The target is a viral JAB domain-containing protein. Its binding site is a largely helical surface, bordered by loops and strands, that mixes nonpolar and charged side chains.

Target sequence: MQDFRRDFEAHARQQFPSEACGVIVDGKYWRCRNIADDPTQDFVLDPRDYAVASFYGKIEAVVHSHPQGGIASAVDHCSCVETKTPWHIWSMPDDTWITIEP

Starting nanobody: EVQLQASGGGFVQPGGSLRLSCAASGATLSDGAVGWFRQAPGKEREFVSAISLGGGTRHYYADSVKGRFTISRDNSKNTVYLQMNSLRAEDTATYYCAWAKVLRPFYFIIYWGQGTQVTVSS

Co-folded model of the target and the binder:
């Protein structure tokens, strides 16, 4: 199991029913605030959090949770392509992880 | 043109203090994150401290400097400071400031200042 998953799952449980989000830098989870208008339905990573993460190394992936479950949305796929970065998604009801590639 | 100027380095005895400054022209530093890095001869550049963008209070420190160094920002002077207290010989390095401008999600331009030398020796 990759180390970031346990750290992210803890964050996601704390944020439930809001979507938790963050980035992976140097193989480790970097927690970000979700500043979406409705964080129970969407996520927007706070640039104040991930801008500092860029000093620690390359941003390797984006991570977020689906508190209500489901598959990666069309928005998730489009955003993944736009960011040119893999996305890891934790579906909380199913306890499953999905990775989408740009 | 964006230019960063790091200053405030010098020679100090162990236990002493210095304050480094990172000032910018052609940029508003609060629009991005500012970081301090250091590099001793023969070593890789290492992270020292960072402050988040905006008027935020999020501050970050390497474990080796936590409790001894304090990063701060004065937006009226477009300047970020690193107060270095209880200096040790192992703090000897060239110190660099960097500004990470966020252009869009996960897309950055990082500007580097010229270094300022800090030497801690008995």
């Amino acid at each position: 199991m990759q180390d970031f998953r346990r750290d992210f799952e803890a964050h996601a449980r704390q944020q439930f029913p809001s979507e938790a989000c963050g980035v992976i830098v140097d193989g480790k989870y970097w927690r970000c605030r979700n500043i979406a208008d409705d964080p129970t339905q969407d996520f927007v990573l706070d640039p104040r959090d991930y801008a500092v993460a860029s000093f620690y190394g390359k941003i390797e992936a984006v991570v977020h949770s689906h508190p209500q479950g489901g598959i990666a949305s069309a928005v998730d796929h489009c955003s993944c392509v736009e960011t040119k970065t893999p996305w890891h998604i934790w579906s909380m009801p199913d306890d499953t992880w999905i990775t989408i590639e740009p | 043109e964006v230019q960063l100027q790091a200053s405030g380095g010098g020679f100090v005895q162990p236990g002493g203090s210095l304050r480094l400054s990172c000032a910018a022209s052609g940029a508003t530093l609060s629009d991005g994150a500012v970081g301090w890095f250091r590099q001793a001869p023969g070593k890789e550049r290492e992270f020292v401290s960072a402050i988040s963008l905006g008027g935020g209070t999020r501050h970050y420190y390497a474990d080796s400097v936590k409790g001894r160094f304090t990063i701060s920002r004065d937006n009226s002077k477009n300047t970020v400071y690193l107060q270095m207290n209880s200096l040790r010989a192992e703090d000897t390095a060239t110190y660099y400031c960097a500004w990470a401008k966020v252009l869009r999600p996960f897309y950055f331009i990082i500007y580097w200042g010229q270094g300022t030398q800090v030497t801690v020796s008995s």

Residues are numbered sequentially along each chain rather than by an antibody scheme, and all substitutions are in the nanobody. Structures and binding effects alike are computed, not measured, and may be mistaken.

## Design 1

What follows from changing Gly35 to Val in CDR1 and Arg58 to Tyr in CDR2?

Prediction: Computed affinity decreases sharply. No reliable pose emerges, but Tyr cannot keep Arg58's salt bridge to target Asp49, and Val might crowd target Phe55.

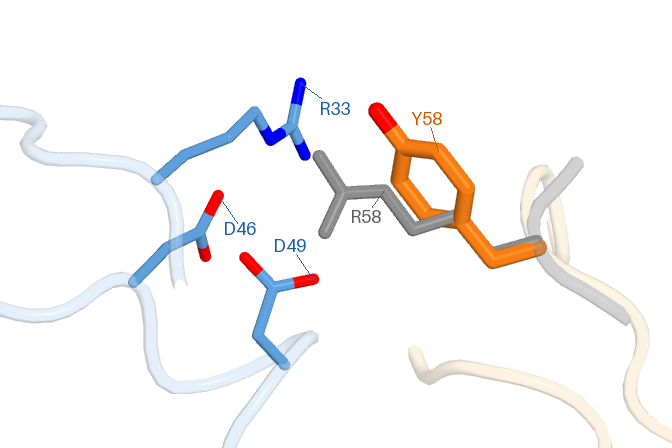
Arg58 to Tyr overlaid on the earlier pose, with the old side chain gray, the new orange, and target Arg33, Asp46 and Asp49 blue. The close-ups each come from a single predicted structure, whose polar contacts are dashed; the text goes by what most predictions agree on, which may be fewer bonds.

## Design 2

How do Gly35 to Lys and, in CDR3, Arg104 to Phe fare?

Prediction: They are computed to be very unfavorable. The original residues only graze target Phe55 and Glu82, respectively. Lys may fit poorly beside the aromatic ring, though the new pose is uncertain.

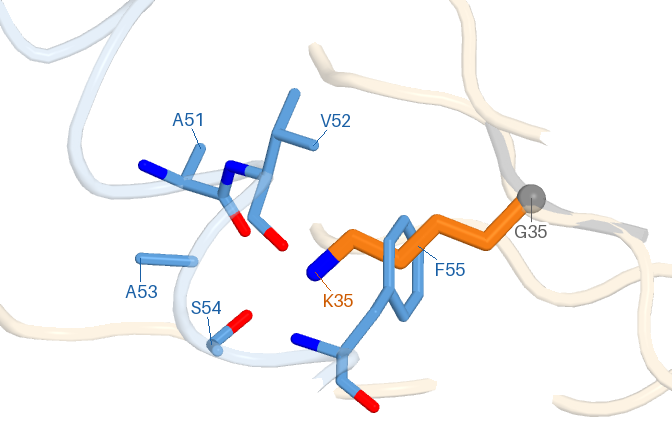
Gly35 to Lys overlaid on the earlier pose, near target Ala51 through Phe55.

## Design 3

What about Leu53 to Pro and Arg58 to Lys in CDR2?

Prediction: Modelled affinity decreases. In the running best, Leu53 rests against target Pro47 and Arg48. Pro restricts the backbone and Lys offers its charge at shorter reach, but without a dependable pose the cause stays open.

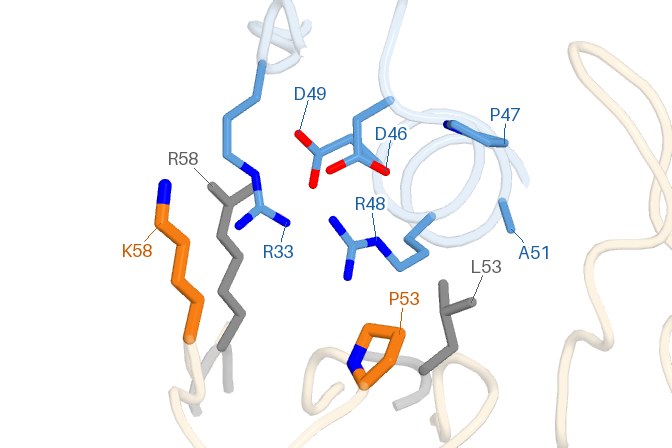
Leu53 to Pro and Arg58 to Lys near target Pro47, Arg48 and Asp49.

## Design 4

What does Ser52 to Arg in CDR2 do alongside Arg104 to Phe?

Prediction: The pair is computed to be strongly unfavorable. Ser52 lies against target Arg48, so another arginine might be repelled. The new pose is unreliable, and Phe104 could also contribute.

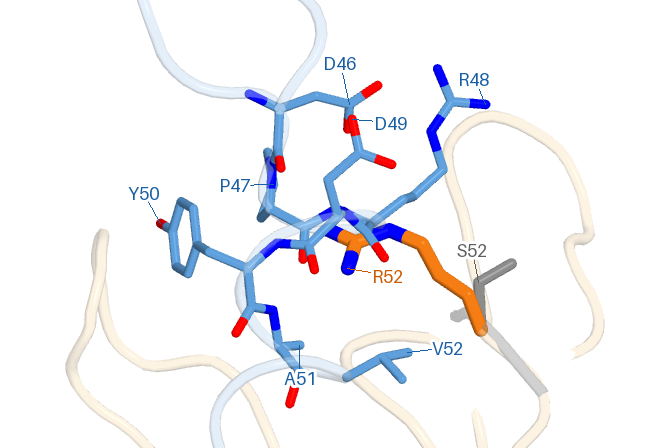
Ser52 to Arg overlaid on the earlier pose, near target Arg48, Asp49 and Val52.

## Design 5

How does Gly55 to Pro in CDR2 combine with Val102 to Ile and Tyr107 to Asn in CDR3?

Prediction: Computed affinity increases greatly, and all three enter the running best. Pro55 and Leu53 gain backbone hydrogen bonds to target Arg48, as does Gly56 to target Arg33, suggesting that proline steadies the loop. Val102 only brushes target Ala51, whereas the larger Ile packs against target Pro47. Neither residue at 107 makes lasting contact, and no substitution can take sole credit.

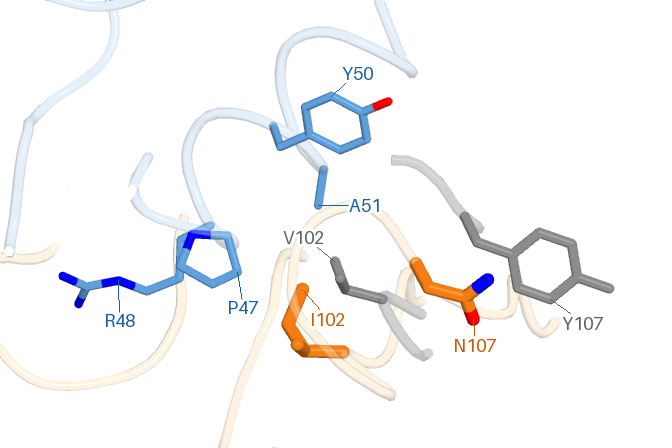
Val102 to Ile and Tyr107 to Asn, with target Pro47, Arg48, Tyr50 and Ala51.

## Design 6

What happens with Leu53 to Tyr and Gly56 to Leu in CDR2?

Prediction: Expected affinity decreases steeply. Tyr53 keeps the backbone hydrogen bond to target Arg48, but Pro55 loses its own, and Leu56 no longer bonds to target Arg33. The added bulk may distort the loop.

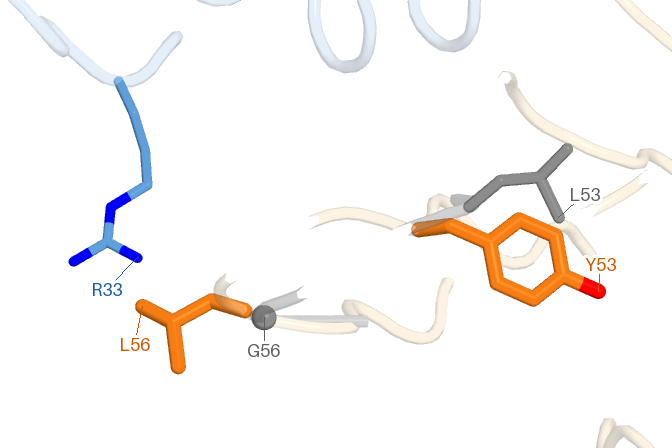
Leu53 to Tyr and Gly56 to Leu, with target Arg33.

## Design 7

How do Ser52 to Ile and Gly56 to Asp perform?

Prediction: They are computed to be favorable, and both join the running best. Where Ser makes only glancing contact, Ile52 packs against target Arg48 and Val52. Asp56 trades a backbone hydrogen bond for a salt bridge with target Arg33. Binder Asp31 and Arg58 gain bridges to target Arg48 and Asp46, respectively. Together these plausibly outweigh the backbone bonds lost by Leu53 and Pro55.

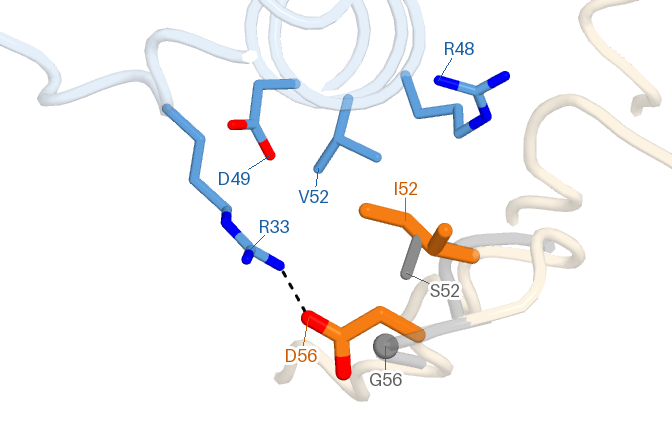
Ser52 to Ile and Gly56 to Asp beside target Arg33, Arg48 and Val52.

## Design 8

What results from Phe106 to Asn, Asn107 to Ala and Phe108 to Leu in CDR3?

Prediction: Modelled affinity decreases greatly. Phe106 nestles among target Leu45, Tyr50, Thr83 and Trp87, while Asn reaches only Thr83. Leu108 loses target Ser54, and Ala107 makes no stable contact. Reduced aromatic packing is a likely cause.

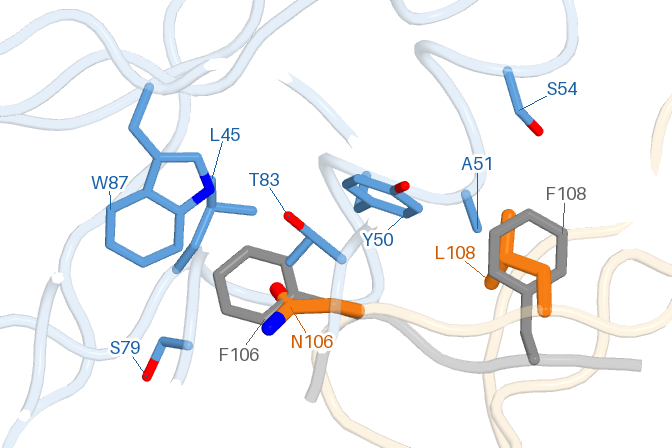
Phe106 to Asn and Phe108 to Leu near target Leu45, Tyr50, Ser54 and Trp87.

## Design 9

And Ile102 to Val with Pro105 to Gly, also in CDR3?

Prediction: This is computed to be highly unfavorable. Val still meets target Pro47 and Arg48, and position 105 stays peripheral, so their contacts explain little. Glycine may loosen the loop, as Arg104 loses its salt bridge to target Glu82.

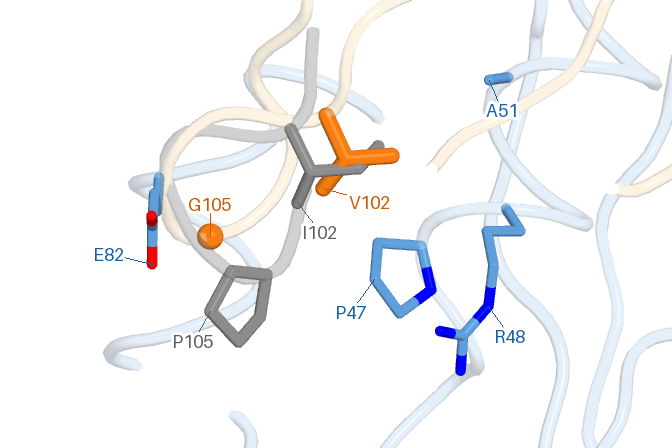
Ile102 to Val and Pro105 to Gly near target Pro47, Arg48 and Glu82.

## Design 10

What is the effect of Gly54 to Arg in CDR2 with Ile102 to Asn?

Prediction: Expected affinity decreases sharply. Gly54 has no steady partner, while Ile102 lies against target Pro47 and Arg48. Polar Asn may suit that surface less, but no trustworthy pose confirms it.

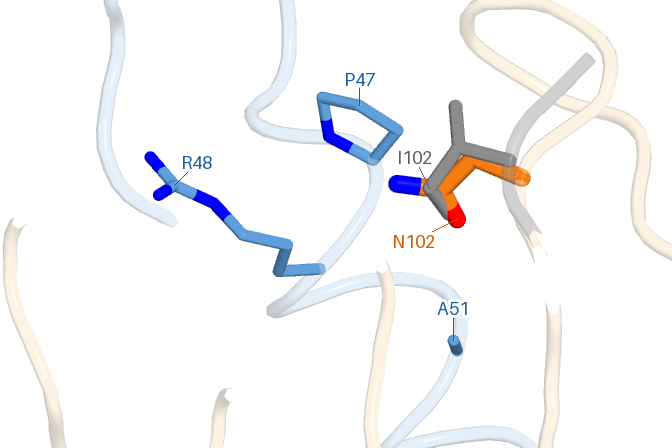
Ile102 to Asn beside target Pro47, Arg48 and Ala51.

## Design 11

How do Ile52 to Leu, Arg104 to Ser and Phe108 to Tyr compare with the running best?

Prediction: They are computed to be unfavorable. Leu52 and Tyr108 preserve the packing, and Tyr adds a hydrogen bond to target Ser54. The loss of salt bridges from Arg104 to target Glu82 and Asp31 to target Arg48 may matter more.

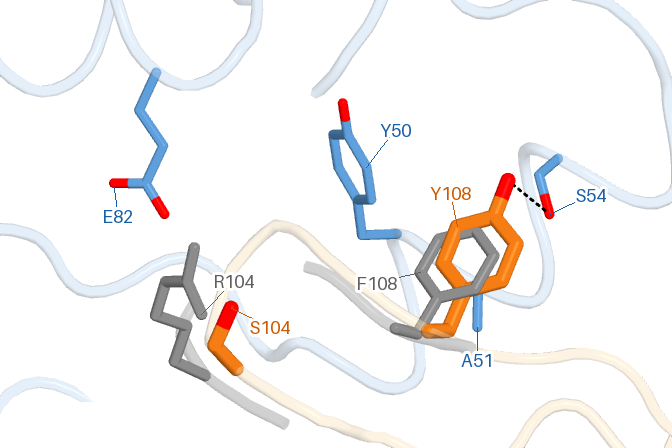
Phe108 to Tyr and Arg104 to Ser near target Tyr50, Ser54 and Glu82.

## Design 12

What comes of Arg58 to Tyr with Phe106 to Leu?

Prediction: A large decrease in affinity is computed. Tyr58 hydrogen-bonds to target Arg33 but gives up the bridges to target Asp46 and Asp49. The smaller Leu106 falls short of target Trp87. Either loss could be responsible.

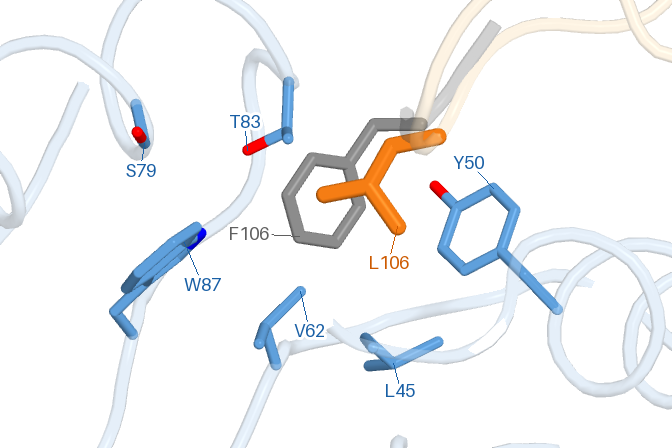
Phe106 to Leu among target Leu45, Tyr50, Thr83 and Trp87.

## Design 13

What if Gly35 to Val and Arg58 to Glu accompany Phe106 to Leu?

Prediction: The trio is computed to be very unfavorable. The pose shifts, and although Val35 gains packing with target Phe55, Leu106 retains only target Tyr50. Glu58 loses the bridges to the target's aspartates, which probably repel it.

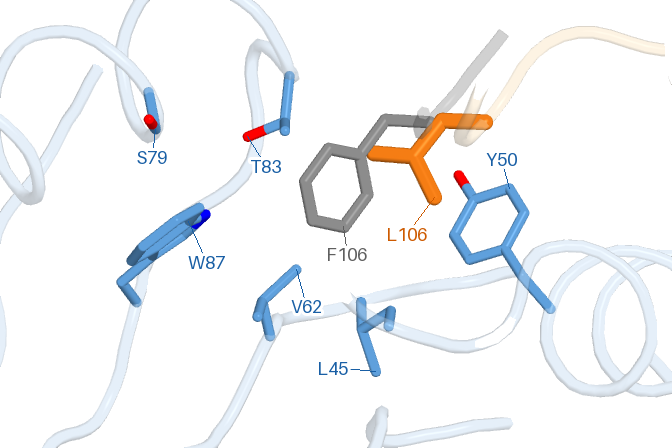
Phe106 to Leu, with target Leu45, Tyr50, Val62 and Trp87.

## Design 14

Where do Gly32 to Pro in CDR1, Ile52 to Ala and Phe108 to Ile lead?

Prediction: Modelled affinity decreases. Pro32 adds packing against target Arg48 and Ala51, but Ala52 loses target Val52 and Ile108 loses target Ser54. The smaller side chains may cost more than proline supplies.

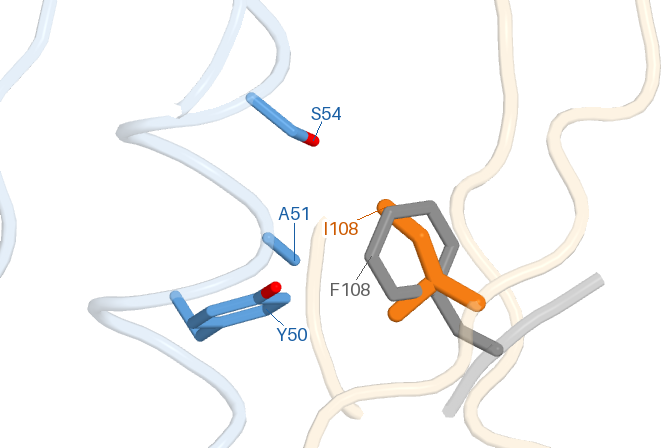
Phe108 to Ile beside target Tyr50, Ala51 and Ser54.

## Design 15

How do Phe108 to Ser and Ile110 to Val in CDR3 turn out?

Prediction: They are computed to be strongly unfavorable. Ser108 hydrogen-bonds to target Ser54 but leaves target Tyr50. Val110 gains packing with target Ser54 and Phe55, while binder Phe47 and Ala50 lose their hold on that phenylalanine. The new contacts apparently cannot replace the old.

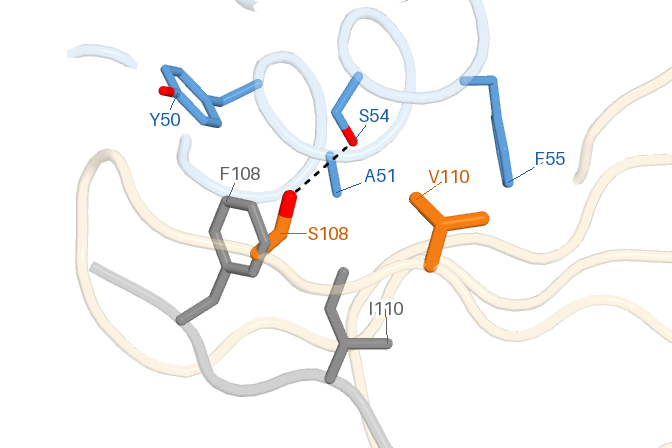
Phe108 to Ser and Ile110 to Val near target Tyr50, Ser54 and Phe55.

## Design 16

What about Gly54 to Val, with Ala100 to Leu and Ile110 to Leu in CDR3?

Prediction: Computed affinity decreases greatly. Val54 gains contact with target Arg48 and both leucines meet target Phe55, yet Asp31 loses its salt bridge and Phe108 slips from target Ser54. Crowding is possible, though the contacts leave the cause unclear.

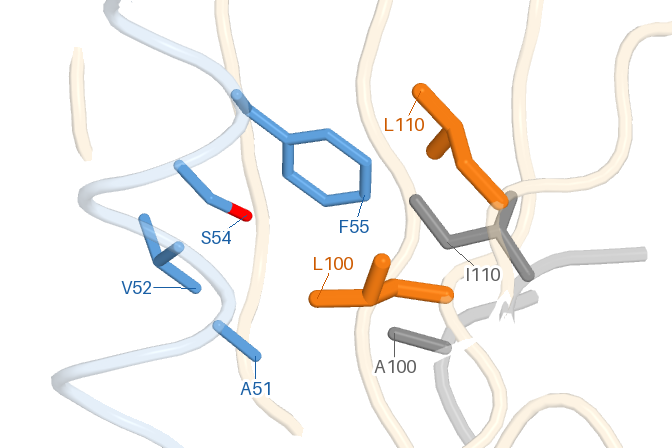
Ala100 to Leu and Ile110 to Leu near target Ala51, Ser54 and Phe55.

## Design 17

What do Ile52 to Tyr, Arg104 to Lys and Phe106 to Asn produce?

Prediction: The set is computed to be highly unfavorable. Tyr52 adds a hydrogen bond to target Asp49, but Asn106 only skims the hydrophobic pocket, and Lys104 loses target Glu82 despite keeping its charge. Bridges to target Arg48 and Asp46 also disappear, probably adding to the cost.

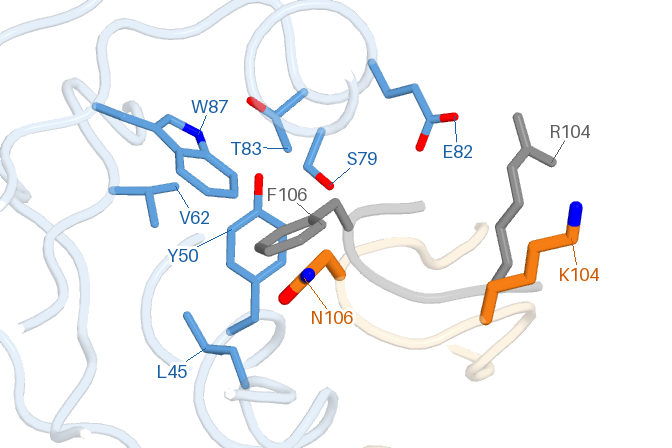
Phe106 to Asn and Arg104 to Lys near target Leu45, Tyr50, Glu82 and Trp87.

## Design 18

How does Asp31 to Tyr in CDR1 fare with Phe106 to Val?

Prediction: Expected affinity decreases steeply. Tyr31 touches target Arg48 without the salt bridge, Val106 merely grazes target Pro47, and Arg104 parts from target Glu82. Lost pocket packing and charge pairing may both contribute.

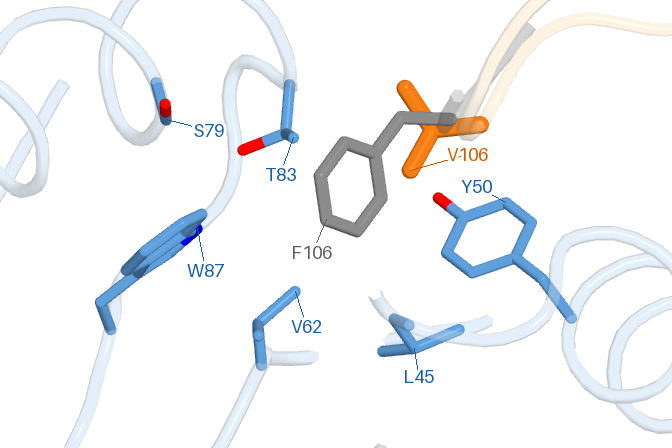
Phe106 to Val, with target Leu45, Tyr50, Thr83 and Trp87.

## What the predictions favor

The overall best is design 7, carrying Ser52 to Ile, Gly55 to Pro, Gly56 to Asp, Val102 to Ile and Tyr107 to Asn. Its predicted affinity is far above that of the start, and its interface is modelled with confidence.

Final sequence: EVQLQASGGGFVQPGGSLRLSCAASGATLSDGAVGWFRQAPGKEREFVSAIILGPDTRHYYADSVKGRFTISRDNSKNTVYLQMNSLRAEDTATYYCAWAKILRPFNFIIYWGQGTQVTVSS

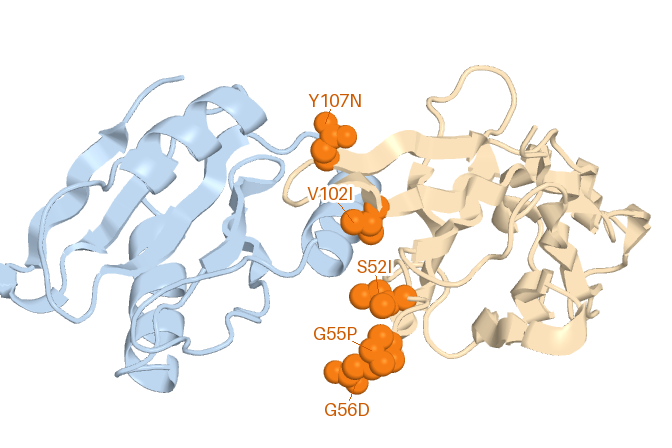
The final complex, with the target pale blue, the nanobody pale orange and substituted side chains as orange spheres.

The predictions favor a nonpolar core. Aromatic Phe106 fills the pocket formed by target Leu45, Tyr50, Thr83 and Trp87, and Phe108 covers target Tyr50, Ala51 and Ser54. Binder Ala33, Ala50 and Ala100 surround target Phe55 together with framework Phe37 and Phe47. Branched Ile52 and Ile102 and framework Tyr60 extend the packing, while Pro55 may shape CDR2.

Around this core they favor complementary charges: Asp31 with target Arg48, Asp56 with target Arg33, Arg58 with target Asp46 and Asp49, and Arg104 with target Glu82.

Because substitutions come in groups, individual roles remain inferences. Still, the predictions argue against shrinking Phe106 or Phe108, enlarging Gly35 or Gly54, and giving up salt bridges or aromatic packing for an extra hydrogen bond.